# Nanobody substitutions against 6-carboxy-5,6,7,8-tetrahydropterin synthase

The target is 6-carboxy-5,6,7,8-tetrahydropterin synthase: MFRITKEFHFSASHQLTHLPPDHQCARLHGHNYVVVVELAAKELNSDGFVRDYHELKPLKDYIDGTFDHRHLNDVLDGYSTAENMAKHFYDWCHARWPEVAAVKVSETPKTWAEYRP

The starting nanobody, numbered sequentially along its chain: QVQLQESGGGLVQAGSSLRLACAATGSSFSIIFMGWYRQAPGKQRGMVAIIFKNGNIHYADSVKGRFTISRDNAKNTVYLQMNSLKPEDTATYYCHADVRRRVGGRNRLSDYWGQGTQVTVSS

Modelled complex:
């Protein structure tokens, strides 16, 4: 099984309004998010790739136009947790590239949430 | 609801041109990007061309230089001009749109697919 990954970055604010008001995440705050997309295949294509990394450029344009420098409460339906964002980006990516196996999202350098069906 | 209406497919000979059109209609939505995907029998659906709201365009390598995507923002319509058609371009072509919709006072990211239009290129 061959696997490749690519990182994408954006900055956004959010507020987890379903939490108690005195919880720090219930206040407006922001993160520098990292989105890592994993693609996997048993066989390589005729050029020797799982998929050419340049074919993932549509995801960069999607992130830059929809998420970057935005307030996620105005972008996403539902709670803007790293877990929900990982699934959102997985669904978006897998619909476009069937080799997509997982997406993980980071809000801090040491914490990651992954969606792998 | 957003509806996508495709037109312009057909049967043509190799070397010919076709122009596909797709109009997005509905209420309370804005386009993030639109474009075209295609699927030949026994193949996976693949991207052909997409155009983002900011004007950024992506083409599949197999159609670069032959196909041109354009749009009319006032009509929420995208066009695919397909020149120098080859038998390997034979497929069902699907319009696709990623949109932001206002539902119950909330924004929702949604995508929609057309029913598909057949393009057949004979040698």
């Amino acid at each position: 099984m061959f696997r490749i990954t690519k990182e994408f970055h954006f900055s956004a604010s959010h507020q987890l309004t379903h939490l108690p008001p005195d919880h720090q995440c219930a206040r407006l705050h922001g993160h520098n998010y990292v989105v890592v997309v994993e693609l996997a295949a048993k066989e390589l294509n005729s050029d020797g790739f799982v998929r050419d990394y340049h074919e993932l450029k549509p995801l960069k344009d999607y992130i830059d136009g929809t998420f970057d420098h935005r307030h996620l409460n105005d972008v996403l339906d539902g709670y803007s947790t790293a877990e929900n964002m990982a699934k959102h980006f997985y669904d978006w990516c897998h619909a476009r590239w069937p080799e997509v196996a997982a997406v993980k999202v980071s809000e801090t350098p040491k914490t990651w949430a992954e969606y792998r069906p | 609801q957003v509806q996508l209406q495709e037109s312009g497919g057909g049967l043509v000979q190799a070397g010919s041109s076709l122009r596909l059109a797709c109009a997005a209609t509905g209420s309370s939505f804005s386009i993030i990007f639109m474009g075209w995907y295609r699927q030949a029998p026994g193949k996976q659906r693949g991207m052909v061309a997409i155009i983002f709201k900011n004007g950024n365009i992506h083409y599949a390598d197999s159609v670069k230089g032959r196909f041109t995507i354009s749009r009319d923002n006032a009509k929420n319509t995208v066009y695919l001009q397909m020149n120098s058609l080859k038998p390997e371009d034979t497929a069902t072509y699907y319009c696709h749109a990623d949109v932001r919709r206002r539902v119950g006072g909330r924004n929702r990211l949604s995508d929609y697919w057309g029913q598909g239009t057949q393009v057949t290129v004979s040698s």

Every structure and every effect on binding here is a computational prediction, not a measurement.

## H58Y

Incorporating H58Y is predicted to leave affinity about the same. In the binder's CDR2, H58 lies against target K57 and P58 and hydrogen-bonds to D61. Tyrosine does all of this and also leans on D61, so either polar ring seems to suit this helical patch. The starting design remains the template, the best design so far and the one we build on.

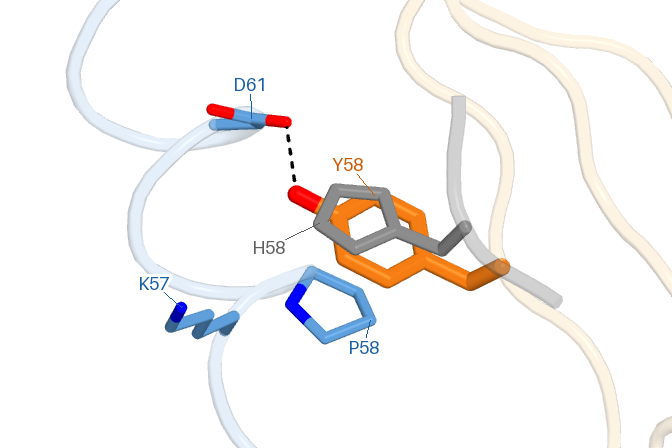
H58Y beside target K57, P58 and D61, with the old side chain in gray, the new one in orange and target residues in blue. Dashes in these pictures mark polar contacts in a single prediction; the text follows the consensus of the predictions, so the two can differ.

## F52Y

Following F52Y, the complex shows severely impaired predicted binding. F52, in CDR2, rests on target P58, D61 and Y62, whereas the tyrosine variant cannot be placed reliably. The only addition is a hydroxyl, so I suspect the ring's tip has no room or no partner for a polar group.

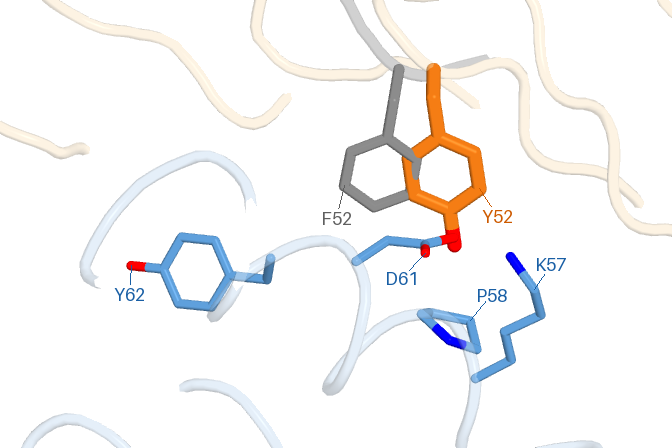
F52Y with target K57, P58, D61 and Y62.

## K53N

With K53N installed, the nanobody is expected to be a better binder. Neither lysine nor asparagine at this CDR2 position touches the target consistently. Over in CDR3, R100 gains a hydrogen bond to the backbone of target G65, while N107 loses one to the backbone of target D74. That exchange does not clearly explain the gain. This variant becomes the template.

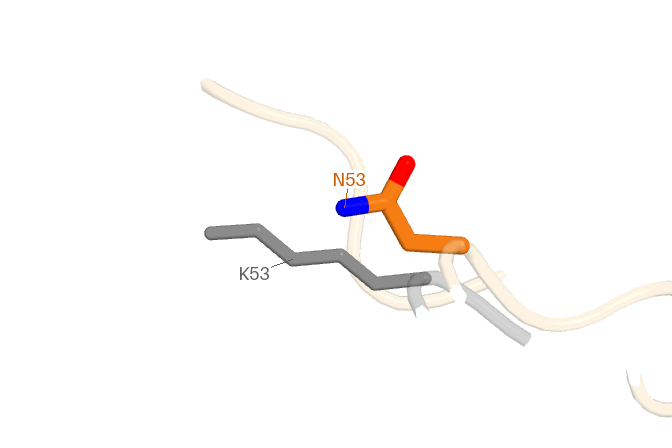
K53N, with no target residue near enough to be drawn.

## D98L, R100E and L109V

Together, D98L, R100E and L109V are predicted to make a far worse binder. In the template's CDR3, D98 hydrogen-bonds to target W92, R100 bonds to the target's G65 backbone near the like-charged R70, and L109 nestles against target T66, F67 and V75. The variant has no dependable binding pose. Glutamate might be expected to suit R70, but any such benefit is lost in this combination.

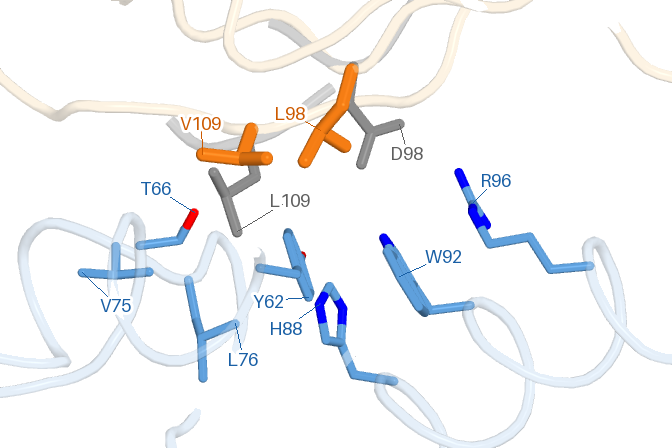
L109V and D98L laid onto the template's pose, with target Y62, T66, V75, L76, H88, W92 and R96.

## R106K

Incorporating R106K makes little difference to computed affinity. R106, in CDR3, hydrogen-bonds to the backbone of target N73, whereas lysine only grazes N73 and D74. Meanwhile binder H96 picks up a hydrogen bond to target R96. Either the lost bond matters little or the new one offsets it, and the template keeps its arginine.

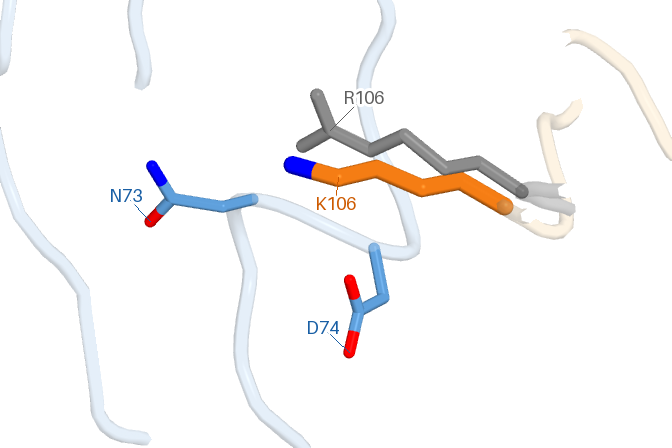
R106K beside target N73 and D74.

## I50L and L109V

Following I50L and L109V, modelled binding deteriorates sharply. I50 in CDR2 normally touches target P58, and L109 covers target T66, F67 and V75. Both substitutions preserve hydrophobic character, yet no convincing complex emerges, which suggests that reach and branching matter at one or both sites. L109V is common to this loss and the earlier CDR3 one, making it a suspect.

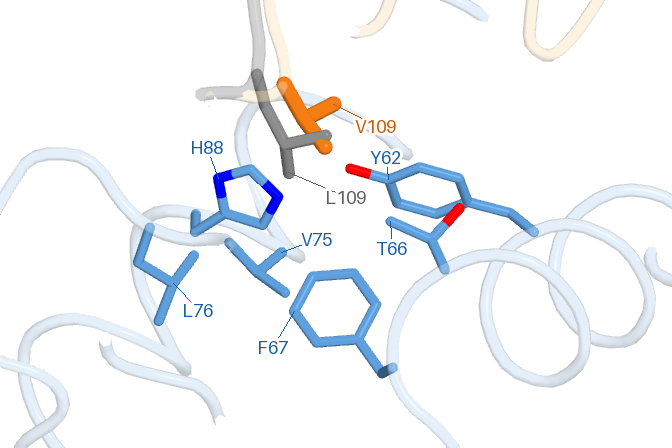
L109V among target Y62, T66, F67, V75, L76 and H88.

## R106K and N107S

With R106K and N107S installed, the nanobody is predicted to be an inferior binder. Lysine again gives up the bond to the target's N73 backbone, and serine, like the asparagine it replaces in CDR3, only brushes target D74 and V75. Since R106K alone is about neutral, N107S or the pairing is the likely cause, though the contacts do not show why.

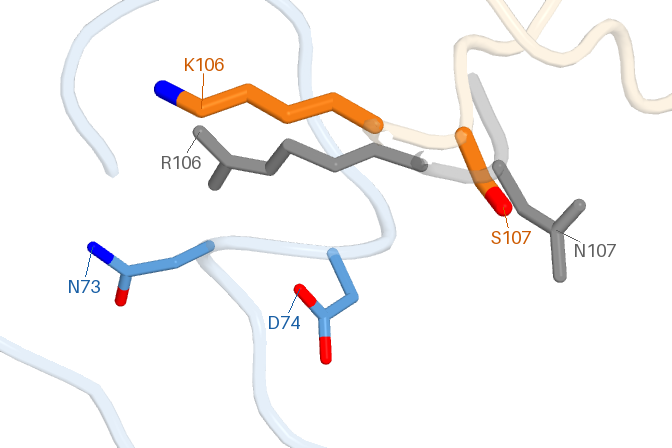
N107S and R106K beside target N73 and D74.

## R100Y, R108Y and L109S

The prediction for R100Y, R108Y and L109S is a much poorer binder. The template's R108 hydrogen-bonds to the backbone of target N73 and forms a salt bridge with D77, in a target loop. Tyrosine cannot supply that charge, serine offers little of L109's nonpolar surface, and the arginine that bonds to target G65 goes too. Without a trustworthy pose, I cannot divide the blame.

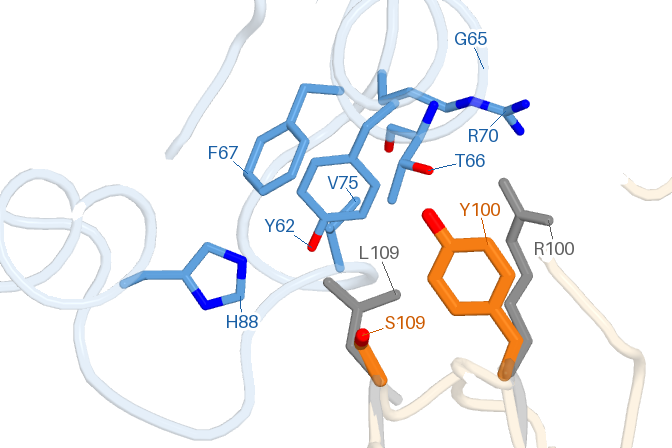
L109S and R100Y laid onto the template's pose, with target Y62, G65, T66, F67, R70, V75 and H88.

## H58G, H96Y and R100L

Incorporating H58G, H96Y and R100L is expected to reduce affinity greatly. Glycine removes the ring that meets target K57, P58 and D61. In CDR3, tyrosine enlarges a residue that only skims target R96, and leucine cannot make arginine's hydrogen bond to target G65. Losing the ring is a plausible cost, but the variant's placement is too uncertain to confirm it.

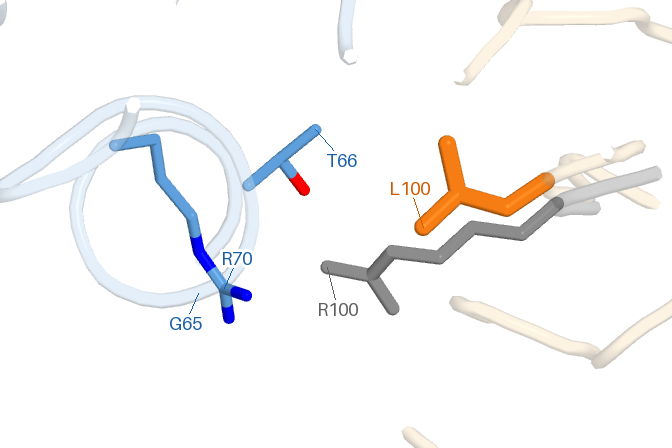
R100L laid onto the template's pose, with target G65, T66 and R70.

## N56H, H58L and R108F

Following N56H, H58L and R108F, the complex shows much weaker computed binding. Binder N56 and H58 both hydrogen-bond to target D61 from CDR2, while R108 pairs with target D77. Leucine and phenylalanine cannot serve these carboxylates in the same way. Disturbing both acidic sites at once may be why the variant finds no settled pose.

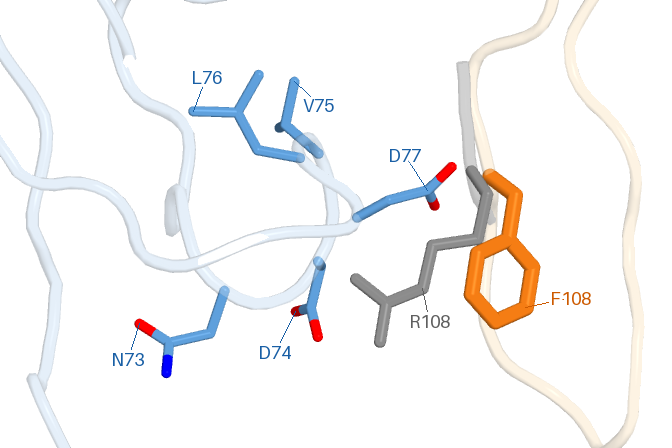
R108F laid onto the template's pose, with target N73, D74, V75, L76 and D77.

## F33Y and L109G

With F33Y and L109G installed, the nanobody is predicted to bind far less well. F33, in CDR1, sits against target Y62, W92 and R96, and tyrosine retains its ring. Glycine, by contrast, strips away the side chain covering target T66, F67 and V75 and may loosen CDR3. It is the more drastic change, although there is no reliable complex to inspect.

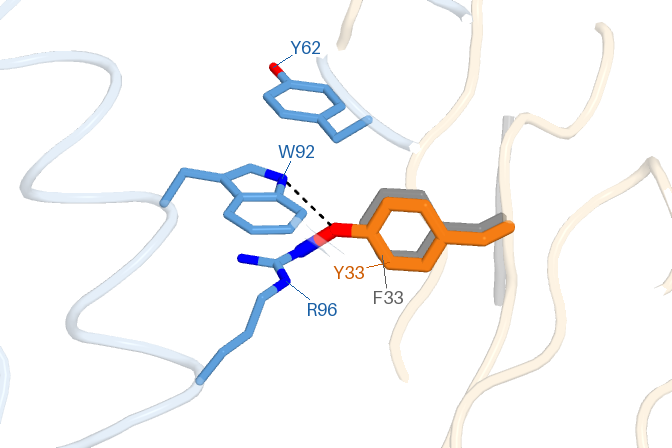
F33Y with target Y62, W92 and R96.

## H96W, N107R and R108S

The variant carrying H96W, N107R and R108S is modelled as a far worse binder. Binder H96 and N107 make only glancing contact in the template, and their bulkier replacements may be hard to accommodate. Serine also lacks the reach and charge that R108 brings to target D77. Either could contribute, as the variant's binding mode is unresolved.

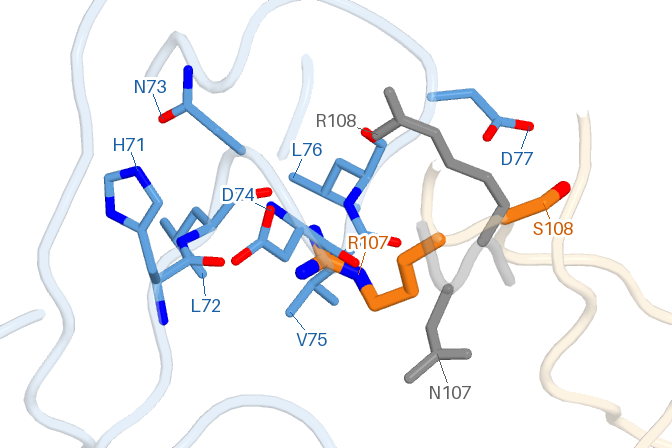
R108S and N107R laid onto the template's pose, with target residues H71 through D77.

## I32T, I50V and F52I

Incorporating I32T, I50V and F52I lowers predicted affinity steeply. In the template, CDR1's I32 just reaches target T66, I50 meets target P58, and F52 lies on target D61 and Y62. All three side chains shrink, and the nanobody no longer docks convincingly. Alongside F52Y, this is consistent with a preference for phenylalanine at 52, though the other substitutions may contribute.

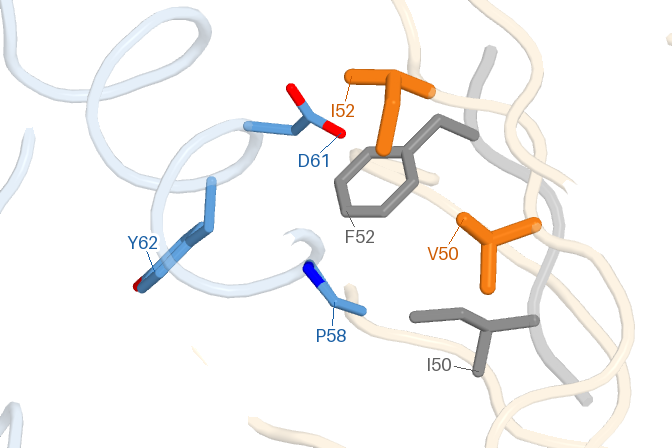
F52I and I50V with target P58, D61 and Y62.

## F33Y, H58Y and R100F

Following F33Y, H58Y and R100F, the complex shows improved predicted binding. Y33 keeps the ring contacts with target Y62, W92 and R96 and adds hydrogen bonds to the latter two. Y58 behaves as it did alone. F100 gives up the bond to target G65 but lies against T66, R70 and V75, replacing a likely charge repulsion with packing. Elsewhere, binder I32 settles onto target T66, R106 onto target D74, and R108 bonds to that aspartate's backbone.

No single substitution can take the credit, and all three enter the template. Since Y33 is accommodated here, L109G looks the likelier cause of the earlier loss with F33Y.

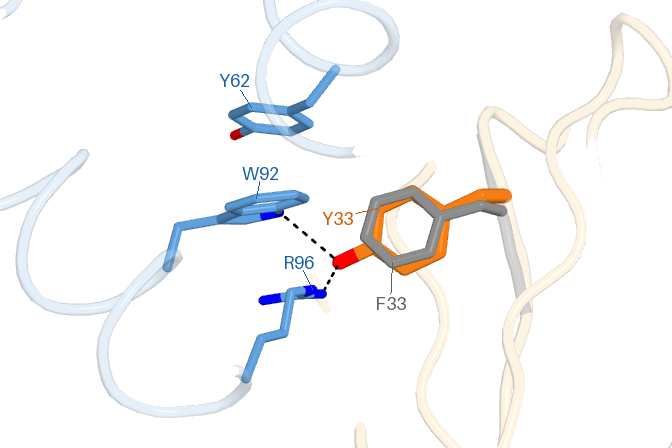
F33Y beside target Y62, W92 and R96.

## Y58F and L109A

With Y58F and L109A installed, the nanobody is expected to be a weaker binder. F58 keeps its packing but cannot hydrogen-bond to target D61. A109 still touches target V75 and retains the main-chain hydrogen bond to it, but falls short of T66 and F67. Binder I32 and Y33 also lose their packing against target T66 and R96, respectively, and binder D98 its bond to target W92. Both substitutions remove interactions, so either could be responsible.

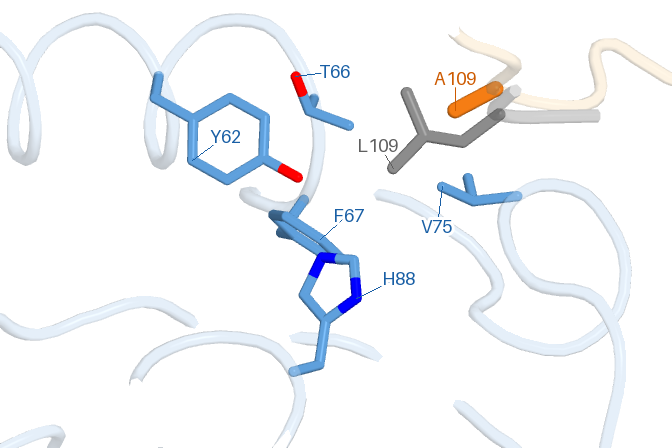
L109A with target Y62, T66, F67, V75 and H88.

## I57A and D98A

I57A with D98A is predicted to make a better binder. Position 57, in CDR2, has no lasting target contact before or after, and A98 gives up the aspartate's hydrogen bond to target W92. Packing is also lost between framework Y37 and target R96, and between L109 and target F67. The contacts do not explain the improvement, though removing a carboxylate might lower the cost of shedding water. Both substitutions join the template.

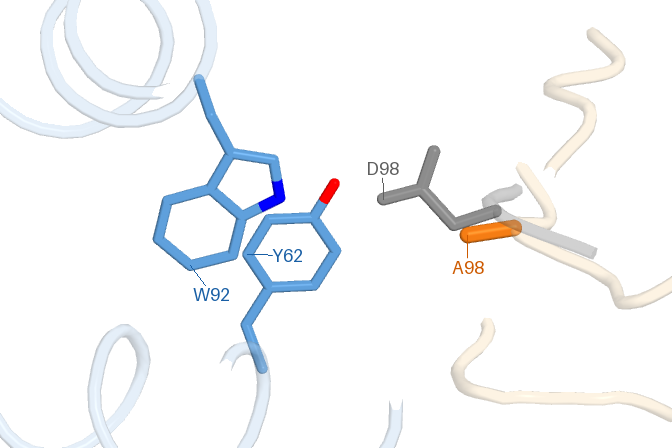
D98A near target Y62 and W92.

## Y33L and N107W

Incorporating Y33L and N107W is predicted to cut affinity severely. Leucine only grazes target Y62 and loses the tyrosine's hydrogen bonds to W92 and R96, while W107, for all its size, merely brushes target D74. Binder N54 loses a bond to target D61, and R106's packing and R108's bond at target D74 disappear. New contacts from I32 to target G65 and from the L109 main chain to target D74 do not compensate. The missing aromatic ring at 33 seems the likelier cause, and the template stands.

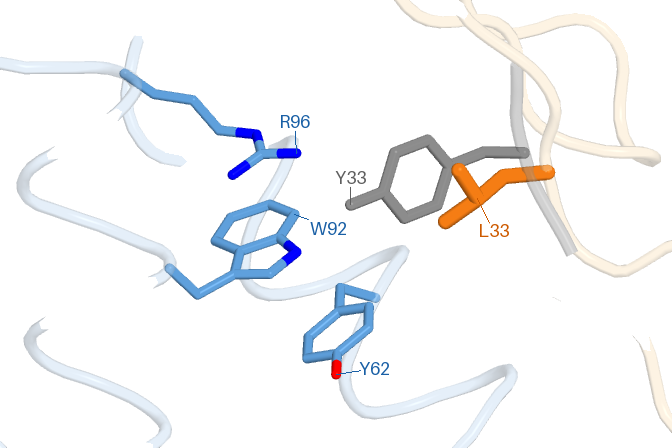
Y33L with target Y62, W92 and R96.

## The final design and what the target wants

The best design is the I57A and D98A variant, which also carries F33Y, K53N, H58Y and R100F. It is predicted to bind far better than the starting nanobody, with a confidently modelled interface.

Its sequence: QVQLQESGGGLVQAGSSLRLACAATGSSFSIIYMGWYRQAPGKQRGMVAIIFNNGNAYYADSVKGRFTISRDNAKNTVYLQMNSLKPEDTATYYCHAAVFRRVGGRNRLSDYWGQGTQVTVSS

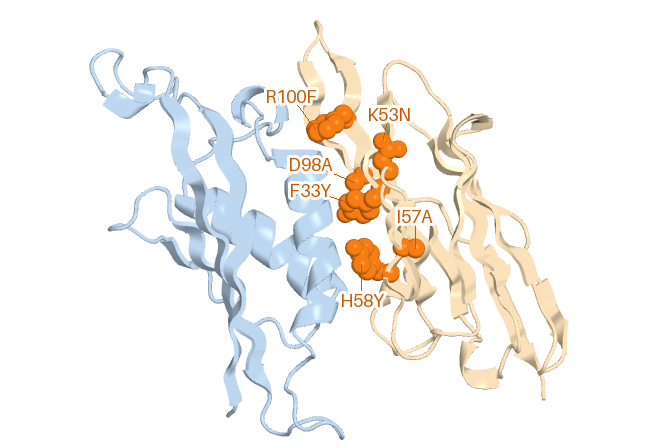
The final complex, with the target in pale blue, the binder in pale orange and side chains that differ from the start as orange spheres.

The predictions favor aromatic side chains against the target's helices. Binder Y33 combines packing on target Y62 and W92 with hydrogen bonds to W92 and R96. Binder F52 covers target P58, D61 and Y62, and binder F100 offers an uncharged ring to target T66, R70 and V75.

They also favor polar partners for the target's aspartates. Binder N54, N56 and Y58 hydrogen-bond to target D61, with histidine about as good at 58 when compared directly. In CDR3, R108 supplies a positive charge to target D77, and L109 a full-sized hydrophobic side chain to target T66 and V75. Every variant altering either of these two fares worse, although neither is changed alone.

The predictions argue against a hydroxyl on F52 and, less directly, against losing the ring at 33, the charge at 108 or the bulk at 109. Not every hydrogen bond needs preserving, however, and positions without steady contact deserve attention: the favored design has asparagine at 53 and alanine at 57 and 98.